# Editing a nanobody against a P-II family nitrogen regulator

The target is a P-II family nitrogen regulator from Methanoregula: MKMIWAMIRPESVQPVITELDNAGICGMTRIKGTGFSRDLGVTPGNIQNPEIPKEILMIVVPDAEVAKAVMLIRTAAKSGPKNIAEGGMIDYGNIFVTYVEESFPIRTAGKTGGILKI

The starting nanobody, numbered sequentially along its chain, is: EVQLVESGGGLVQPGGSLRLSCAASGRPISDIDMAWFRQAPGQEREFVAGIYADDDTVLYADSVRGRFTNSRDNSKNTLYLQMNSLRAEDTAVYYCAALLPVWDPGTGRNRIRFYWGQGTLVTVSS

The predicted pose of the binder on its target:
């Protein structure tokens, strides 16, 4: 199994979710935050407030689906309503893939009484 | 719209090689993300390889990594899949796909639409 970390623009989140869902890739976690660009050509201290809104989608997929998922995320993130260049280049974000050693679903014992209180 | 025509399939022995071609028309492939999929009898279509428009980065399914090479020639508007060290489990109909944003009035936003070729059959058998 692999974890996909899609660090993308907020406006790209819904297009990405939609295309992953259409492809049968479900079960993702969304995290809102801010980020810096490490490739600004200056240290972070040279920019008064370089924090840019970003969102992270965390998606666990089988190894066989990683390449398809990565391609769909990149294509969907670039098809959003703000594909107009701002100051030359658009920072669409980045995708990281990490190994998942083990996964332990919390609800697997929930079949023993039908108790779903979440 | 884009139209895709695959060719180069055939019968080959295990360990052999084939080169698939996907001729595109209607749009320059330099502007679009493209992929190869395959479908074995009784199975769903499986991702094989993809190539990005803007930097020619190539992605491979783990099952084909190191054996297949995905590439394109923008001057011929053609995508290629070089398949080496073929195995029986590579037997499938291979499809070329183009991934394009298309306006979806039902959702009020763009959706990615897959444009498929008709497929080319690859049979790996002794």
């Amino acid at each position: 199994m692999k974890m996909i970390w899609a660090m993308i623009r907020p406006e790209s989140v819904q297009p990405v979710i939609t295309e992953l869902d259409n492809a049968g890739i479900c079960g993702m976690t969304r995290i809102k935050g801010t980020g810096f660009s490490r490739d600004l050509g200056v240290t972070p201290g040279n920019i008064q407030n370089p924090e840019i809104p970003k969102e992270i989608l965390m998606i666990v997929v089988p190894d066989a689906e990683v390449a398809k998922a990565v391609m769909l995320i990149r294509t969907a993130a670039k098809s959003g309503p703000k594909n107009i260049a701002e100051g030359g280049m658009i920072d669409y974000g980045n995708i990281f893939v990490t190994y998942v050693e083990e996964s332990f679903p919390i609800r697997t014992a929930g079949k023993t009484g039908g108790i779903l209180k979440i | 719209e884009v139209q895709l025509v695959e060719s180069g399939g055939g019968l080959v022995q295990p360990g052999g090689s084939l080169r698939l071609s996907c001729a595109a028309s209607g749009r320059p492939i330099s502007d679009i993300d493209m992929a190869w999929f395959r479908q074995a009898p009784g199975q769903e279509r499986e991702f094989v390889a993809g190539i990005y428009a803007d930097d020619d980065t190539v992605l491979y399914a783990d099952s084909v990594r190191g054996r297949f090479t995905n590439s394109r020639d923008n001057s011929k508007n053609t995508l290629y899949l070089q398949m080496n060290s073929l195995r029986a489990e590579d037997t499938a109909v291979y499809y070329c796909a183009a991934l394009l944003p298309v306006w979806d009035p039902g959702t009020g936003r763009n959706r990615i639409r897959f444009y498929w070729g008709q497929g080319t059959l690859v049979t790996v058998s002794s």

Every structure and outcome here comes from prediction, and nothing was measured.

1. The first variant has glutamate in place of Tyr52 in CDR2, with serine in place of Arg111 and valine in place of Ile112 in CDR3. Tyr52 touches the target's Val70, Met71 and Arg74, Arg111 pairs with its Glu19, and Ile112 lies against its Glu19, Thr75 and Ala76. Predicted binding is stronger, so this becomes the parent, the design that subsequent edits build on. Glu52 forms salt bridges with the target's Arg74 and Lys78, Val112 keeps similar packing, and Ser111 gives up the Glu19 pairing. Charge matching may explain the gain, though no edit is isolated.

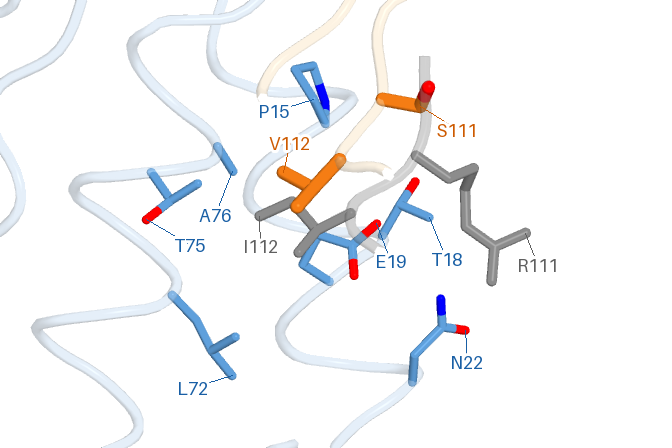
Valine in place of Ile112 and serine in place of Arg111 near target Thr18, Glu19 and Thr75, with old side chains gray, new ones orange and target residues blue. These views use one predicted model apiece and draw its polar contacts as dashes; some don't hold up in repeat predictions, and the text doesn't count them.

2. Arginine goes in place of Glu52, the partner of the target's Arg74 and Lys78. The variant scores far below the parent and is dropped. Arg52 puts positive charge beside Arg74, and the binder's Asp55 also loses its salt bridge there. Repulsion is the likely cause.

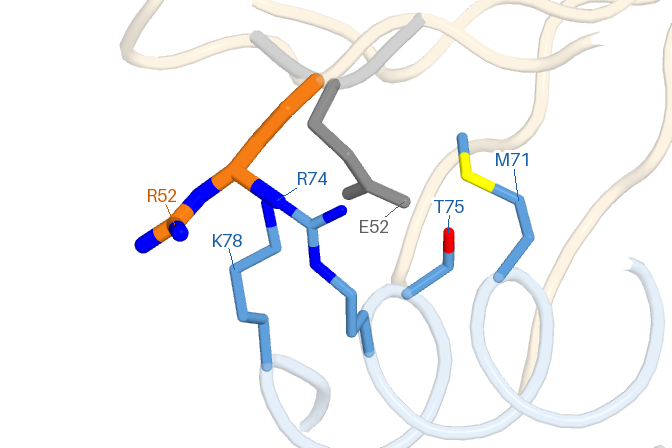
Arginine in place of Glu52, with target Arg74 and Lys78.

3. In CDR3, histidine goes in place of Arg109, which has no consistent contact, and arginine in place of Ser111, which grazes the target's Pro15 and Ser79. The calculation favors the pair, and both are carried forward. His109 rests on the target's Gln14, Pro15 and Thr18, hydrogen-bonding to Thr18, while Arg111 restores the Glu19 salt bridge. Either could help anchor the loop on this helix.

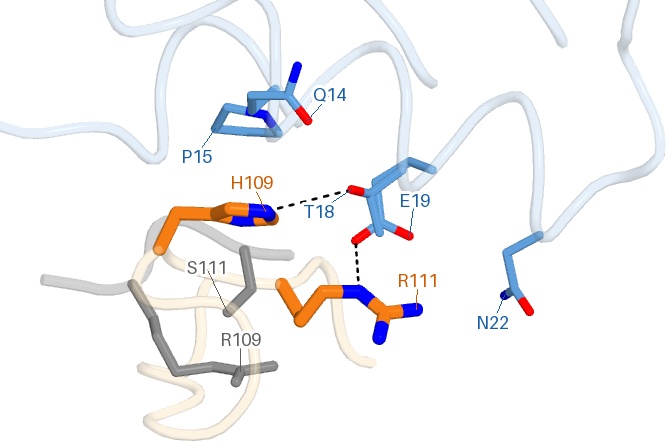
Histidine in place of Arg109 and arginine in place of Ser111, with target Gln14, Pro15, Thr18 and Glu19.

4. This variant has lysine in place of Asn110, which hydrogen-bonds to the backbone of the target's Ser79. It ranks about level with the parent, which stays. Lys110 still touches Ser79 without the hydrogen bond, suggesting that the bond contributes little.

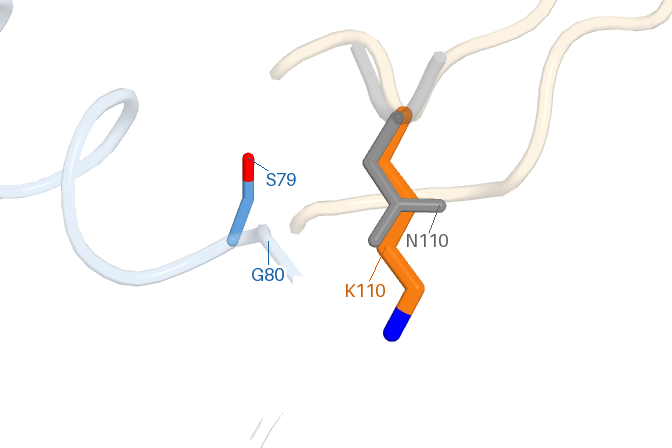
Lysine in place of Asn110, with target Ser79 and Gly80.

5. Aspartate goes in place of Glu52, which both leans on the target's Arg74 and pairs with Arg74 and Lys78. The variant ranks higher and becomes the parent. Asp52 keeps the salt bridges but no longer packs against Arg74. Its shorter side chain may hold the same charge in position with less flexibility to lose.

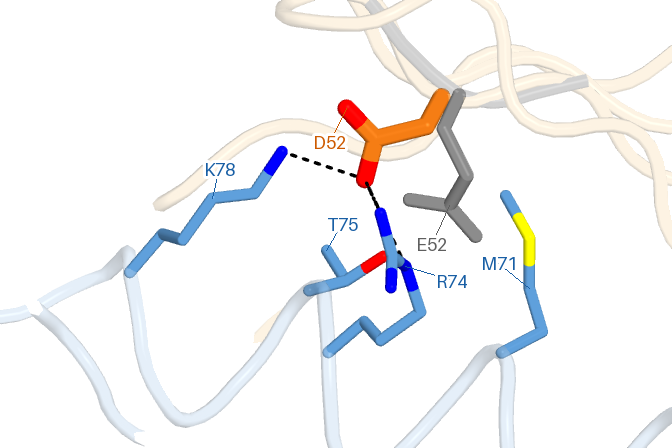
Aspartate in place of Glu52, with target Arg74 and Lys78.

6. Next comes asparagine in place of Phe114, a CDR3 residue lying against the target's Leu72. Predicted binding is weaker, and the edit is discarded. Asn114 makes no lasting contact, probably because a small polar group cannot cover leucine as an aromatic ring does.

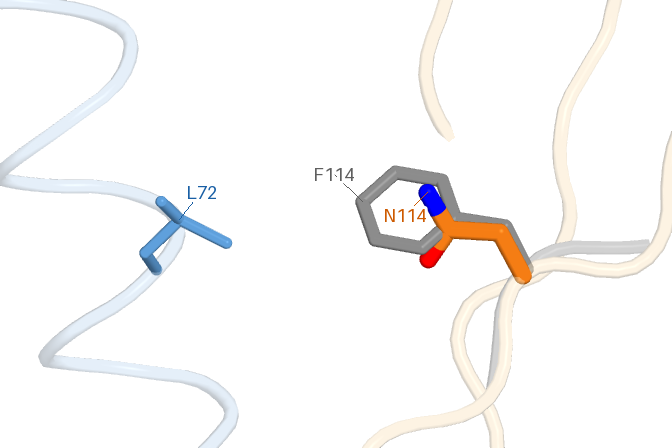
Asparagine in place of Phe114, with target Leu72.

7. Leucine goes in place of Asp33 in CDR1, and phenylalanine in place of Asp55 in CDR2. Asp33 touches the target's Met71, hydrogen-bonds to Thr75 and pairs with Lys78, while Asp55 pairs with Arg74. The pair is computed to be highly unfavorable and is rejected. Leu33 keeps only the Met71 contact, and Phe55 finds no stable partner. Removing acids from beside the target's basic patch probably explains the loss, but their shares cannot be separated.

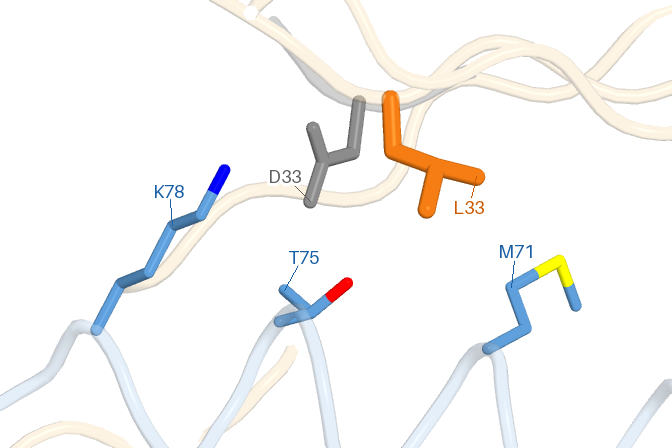
Leucine in place of Asp33, with target Met71, Thr75 and Lys78.

8. This variant carries tyrosine in place of Ile51, a CDR2 residue that only brushes the target's Met71, and leucine in place of Asn110, the partner of its Ser79. Predicted binding is essentially unchanged, and the parent stands. Tyr51 remains peripheral, and Leu110 touches Ser79 without a hydrogen bond, which again looks dispensable.

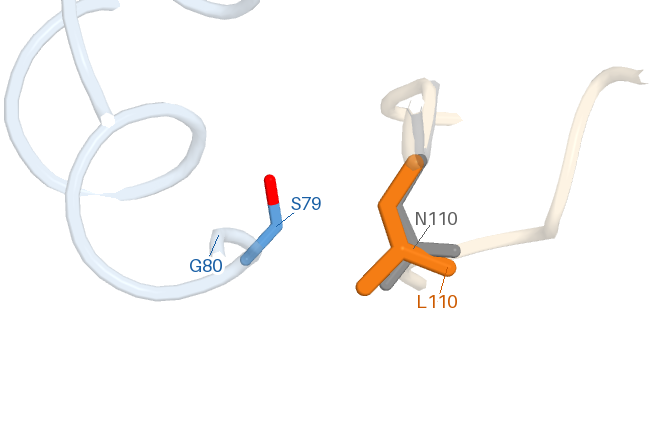
Leucine in place of Asn110, with target Ser79 and Gly80.

9. Phenylalanine goes in place of Asp33, which meets the target's Met71, Thr75 and Lys78, and valine in place of Thr57, which lies on its Arg74 from CDR2. The calculation disfavors the variant, so it is set aside. Val57 preserves its contact, but Phe33 retains only Met71. Additional packing on Met71 by the binder's Phe37 and Phe114 apparently cannot make up for the lost polar bonds.

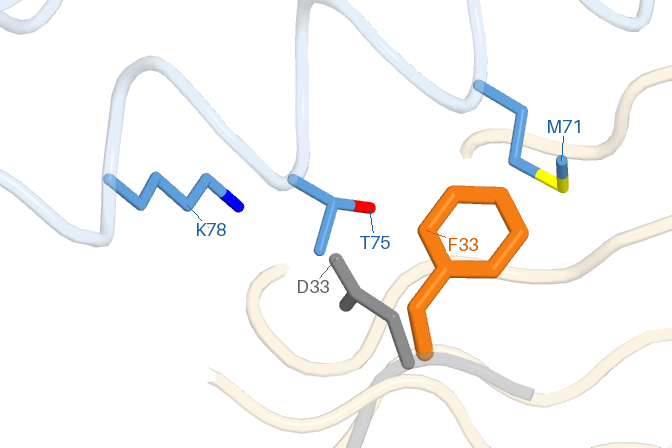
Phenylalanine in place of Asp33, with target Met71, Thr75 and Lys78.

10. The edits are tyrosine in place of Ala53, arginine in place of Leu99 and tyrosine in place of Pro101. Ala53 is marginally in contact with the target's Lys78, while in CDR3 Leu99 covers its Met71 and Thr75 and Pro101 meets its Ser79. The variant ranks far lower and is dropped. No reliable binding arrangement is predicted, so contacts cannot explain the result. Added bulk, or charge on a nonpolar spot, may be responsible.

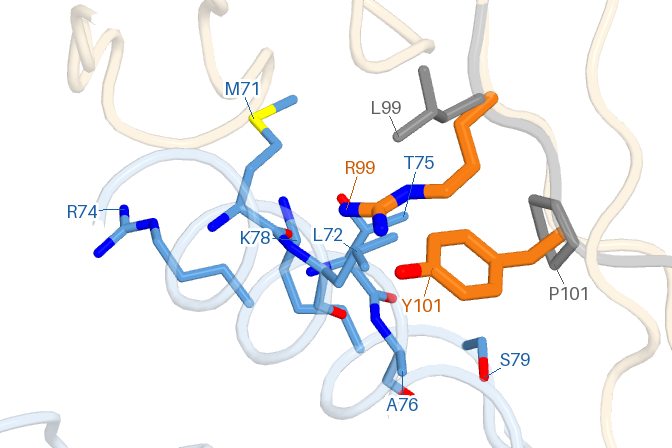
Arginine in place of Leu99 and tyrosine in place of Pro101, overlaid on the parent's pose, with target Met71, Thr75 and Ser79.

11. Glutamine goes in place of both Asp52 and Asp54, and valine in place of His109. Asp52 pairs with the target's Arg74 and Lys78, Asp54 with Lys78, and His109 spans its Gln14, Pro15 and Thr18. Predicted binding is much weaker, and the parent is kept. Gln52 still hydrogen-bonds to Lys78, Gln54 loses steady contact, and Val109 reaches only Gln14. Neutral amides seem poor substitutes for acids here, although the histidine's removal may contribute.

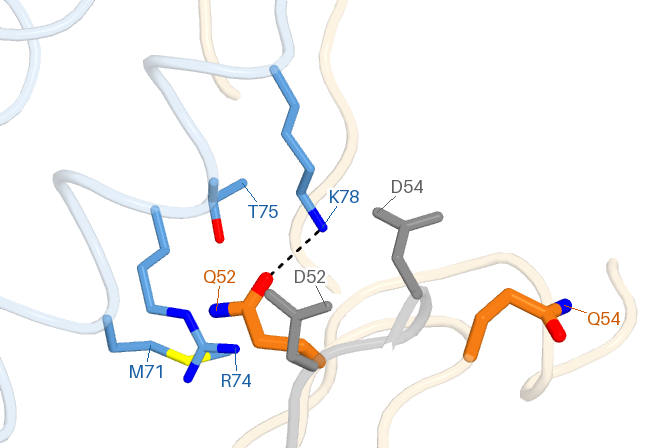
Glutamine in place of Asp52 and Asp54, with target Arg74 and Lys78.

12. This variant has tyrosine in place of Asp52, which faces the target's Arg74 and Lys78, and glycine in place of Val112, which packs against its Glu19, Thr75 and Ala76. It scores far below the parent and goes no further. The prediction leaves its placement uncertain. The starting design accommodated Tyr52, so lost packing and a looser loop at Gly112 are plausible contributors, alongside the missing charge.

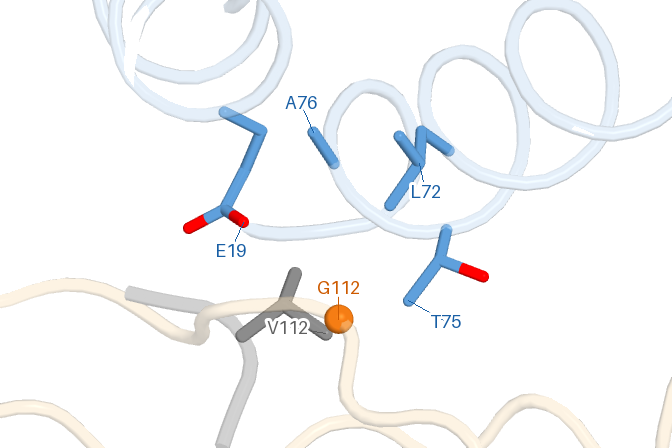
Glycine in place of Val112, with target Glu19, Thr75 and Ala76.

13. Glutamate goes in place of both Met34, a CDR1 residue hardly touching the target's Met71, and Asp55, which pairs with its Arg74. The combination is computed to be unfavorable and is not kept. Glu55 preserves the salt bridge and Glu34 stays marginal, so the contacts offer little explanation. Position 34 usually points into a nanobody's core, where a charge could disturb the fold.

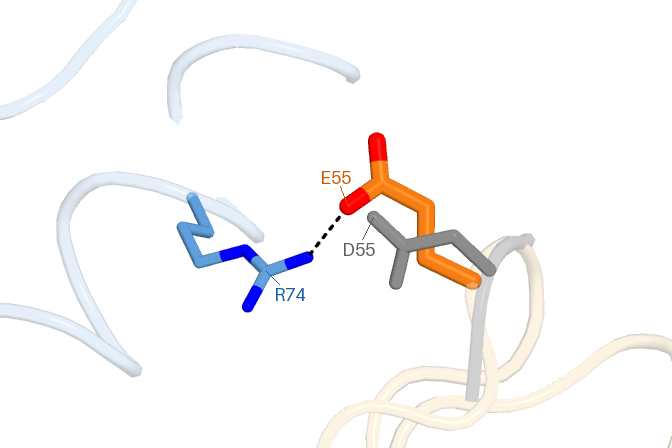
Glutamate in place of Asp55, with target Arg74.

14. The sole edit is arginine in place of Asp33, which bonds to the target's Thr75 and Lys78. The calculation strongly disfavors it, leaving the parent unchanged. Arg33 still hydrogen-bonds to Thr75 but brings positive charge close to Arg74 and Lys78. As at position 52, attraction has probably turned into repulsion.

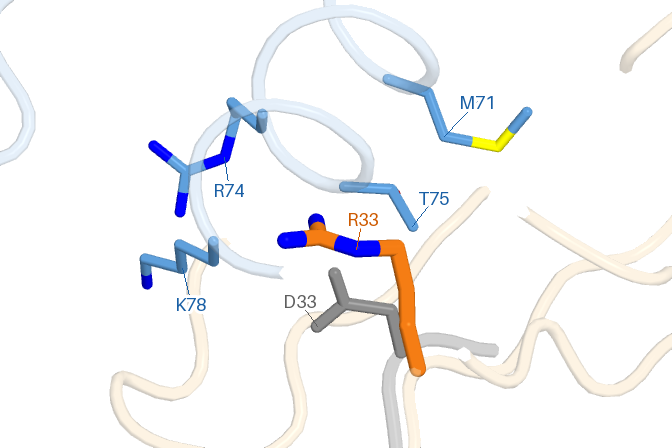
Arginine in place of Asp33, with target Arg74, Thr75 and Lys78.

15. Leucine goes in place of both Asp33 and Asn110, and serine in place of Val112. Asp33 contacts the target's Met71, Thr75 and Lys78, Asn110 its Ser79, and Val112 its Glu19, Thr75 and Ala76. The variant ranks much lower and is rejected. Leu33 keeps only Met71, Leu110 disengages, and Ser112 trades packing for hydrogen bonds to the target's Glu19 and Asn22. Since Leu110 was tolerated earlier, positions 33 and 112 are the likelier causes.

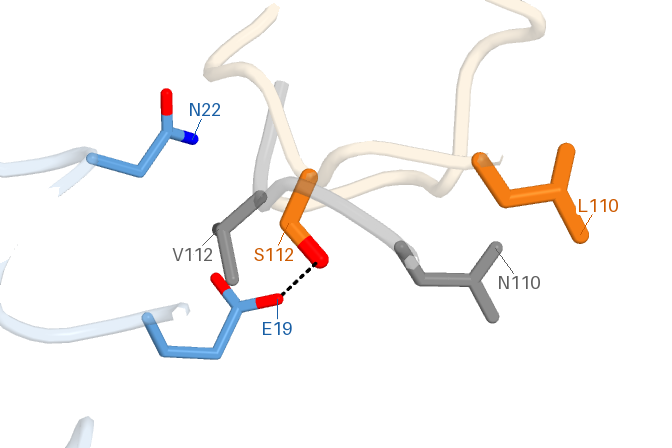
Serine in place of Val112 and leucine in place of Asn110, with the parent overlaid on the new pose, near target Glu19 and Asn22.

16. CDR3 receives leucine in place of Pro101, glutamate in place of His109 and isoleucine in place of Val112. The old residues touch, respectively, the target's Ser79, its Gln14, Pro15 and Thr18, and its Glu19, Thr75 and Ala76. The variant scores about the same as the parent, which is retained. Leu101 meets the target's Lys78, Glu109 keeps only Pro15, and Ile112 additionally reaches Leu72. Gains and losses may cancel, or these positions may simply allow some variation.

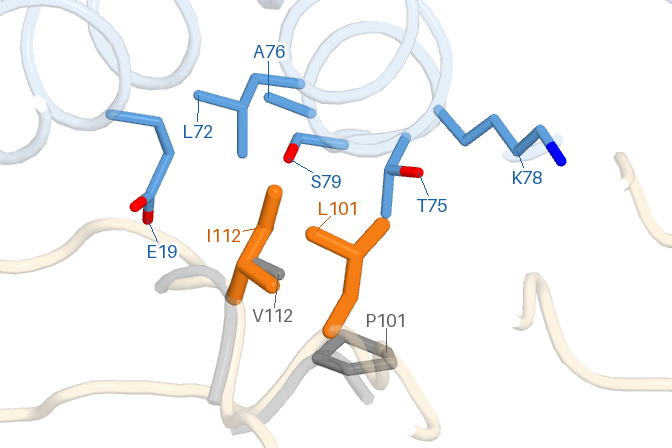
Isoleucine in place of Val112 and leucine in place of Pro101, with target Glu19, Leu72, Lys78 and Ser79.

17. In CDR2, tyrosine goes in place of Leu59, which sits on the target's Val70 and Met71. Predicted binding weakens, so leucine stays. Tyr59 keeps those contacts and adds packing and a hydrogen bond with the target's Arg74. The contacts alone do not explain the decline, though the ring may fit less comfortably.

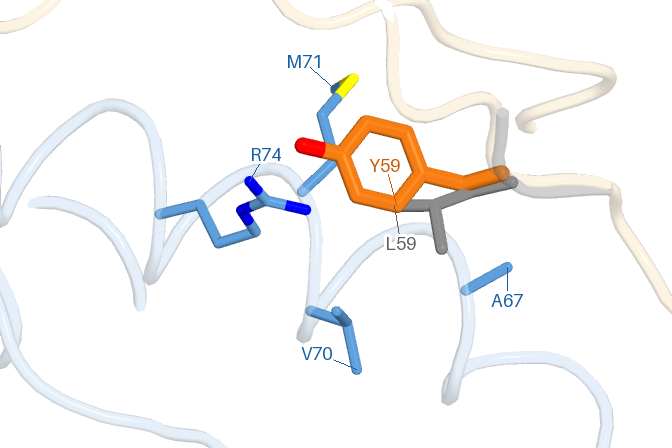
Tyrosine in place of Leu59, with target Val70, Met71 and Arg74.

18. Methionine goes in place of Gly50, a CDR2 residue just within reach of the target's Met71. The variant ranks lower and is not adopted. Met50 packs against Met71, but the binder's Phe114 loses the target's Leu72, suggesting that the extra bulk shifts the interface.

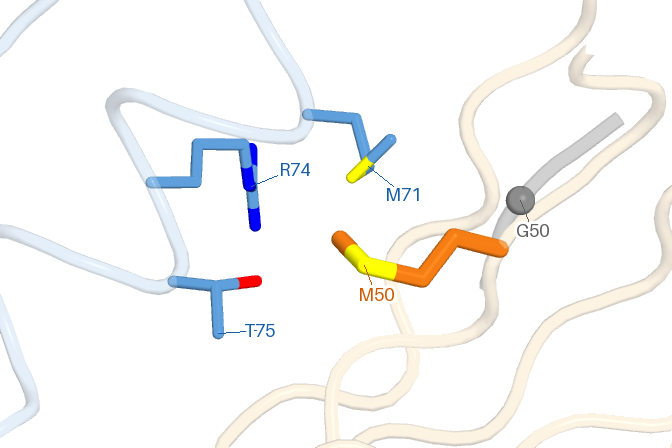
Methionine in place of Gly50, with target Met71, Arg74 and Thr75.

The best design overall is variant 5, with aspartate in place of Tyr52, histidine in place of Arg109 and valine in place of Ile112. It ranks far above the start, with a confidently predicted interface, and its sequence is: EVQLVESGGGLVQPGGSLRLSCAASGRPISDIDMAWFRQAPGQEREFVAGIDADDDTVLYADSVRGRFTNSRDNSKNTLYLQMNSLRAEDTAVYYCAALLPVWDPGTGHNRVRFYWGQGTLVTVSS

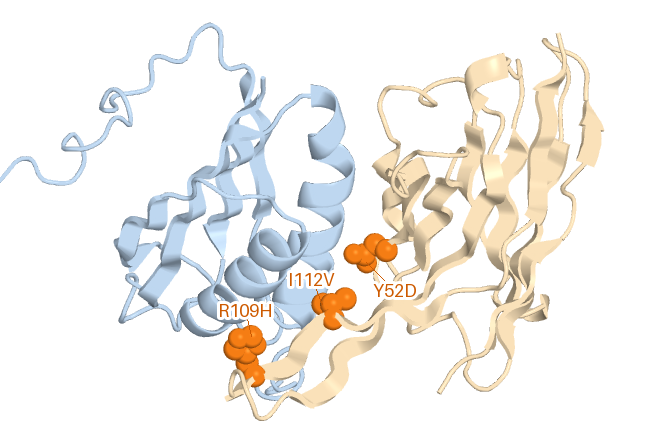
The final complex, with the target pale blue, the binder pale orange and side chains that differ from the start as orange spheres.

The predictions favor a binder that surrounds the target's Arg74 and Lys78 with acids, here Asp33, Asp52, Asp54 and Asp55. The evidence is clearest at position 52, where aspartate outranks glutamate, and at both 33 and 52 arginine is strongly disfavored.

Beside that patch, they favor nonpolar side chains: the binder's Phe47, Leu59 and Leu99 around the target's Met71, Phe114 on its Leu72, and valine or isoleucine at 112 against its Thr75 and Ala76. His109 and Arg111 are favored as a pair along the target helix running from Gln14 to Glu19, while binder position 110 tolerates several side chains.

The changes to avoid, according to these calculations, are removing or reversing the acidic charges, putting small polar residues or glycine where 112 and 114 pack, and adding bulk at 50 or 59, even when it creates new contacts.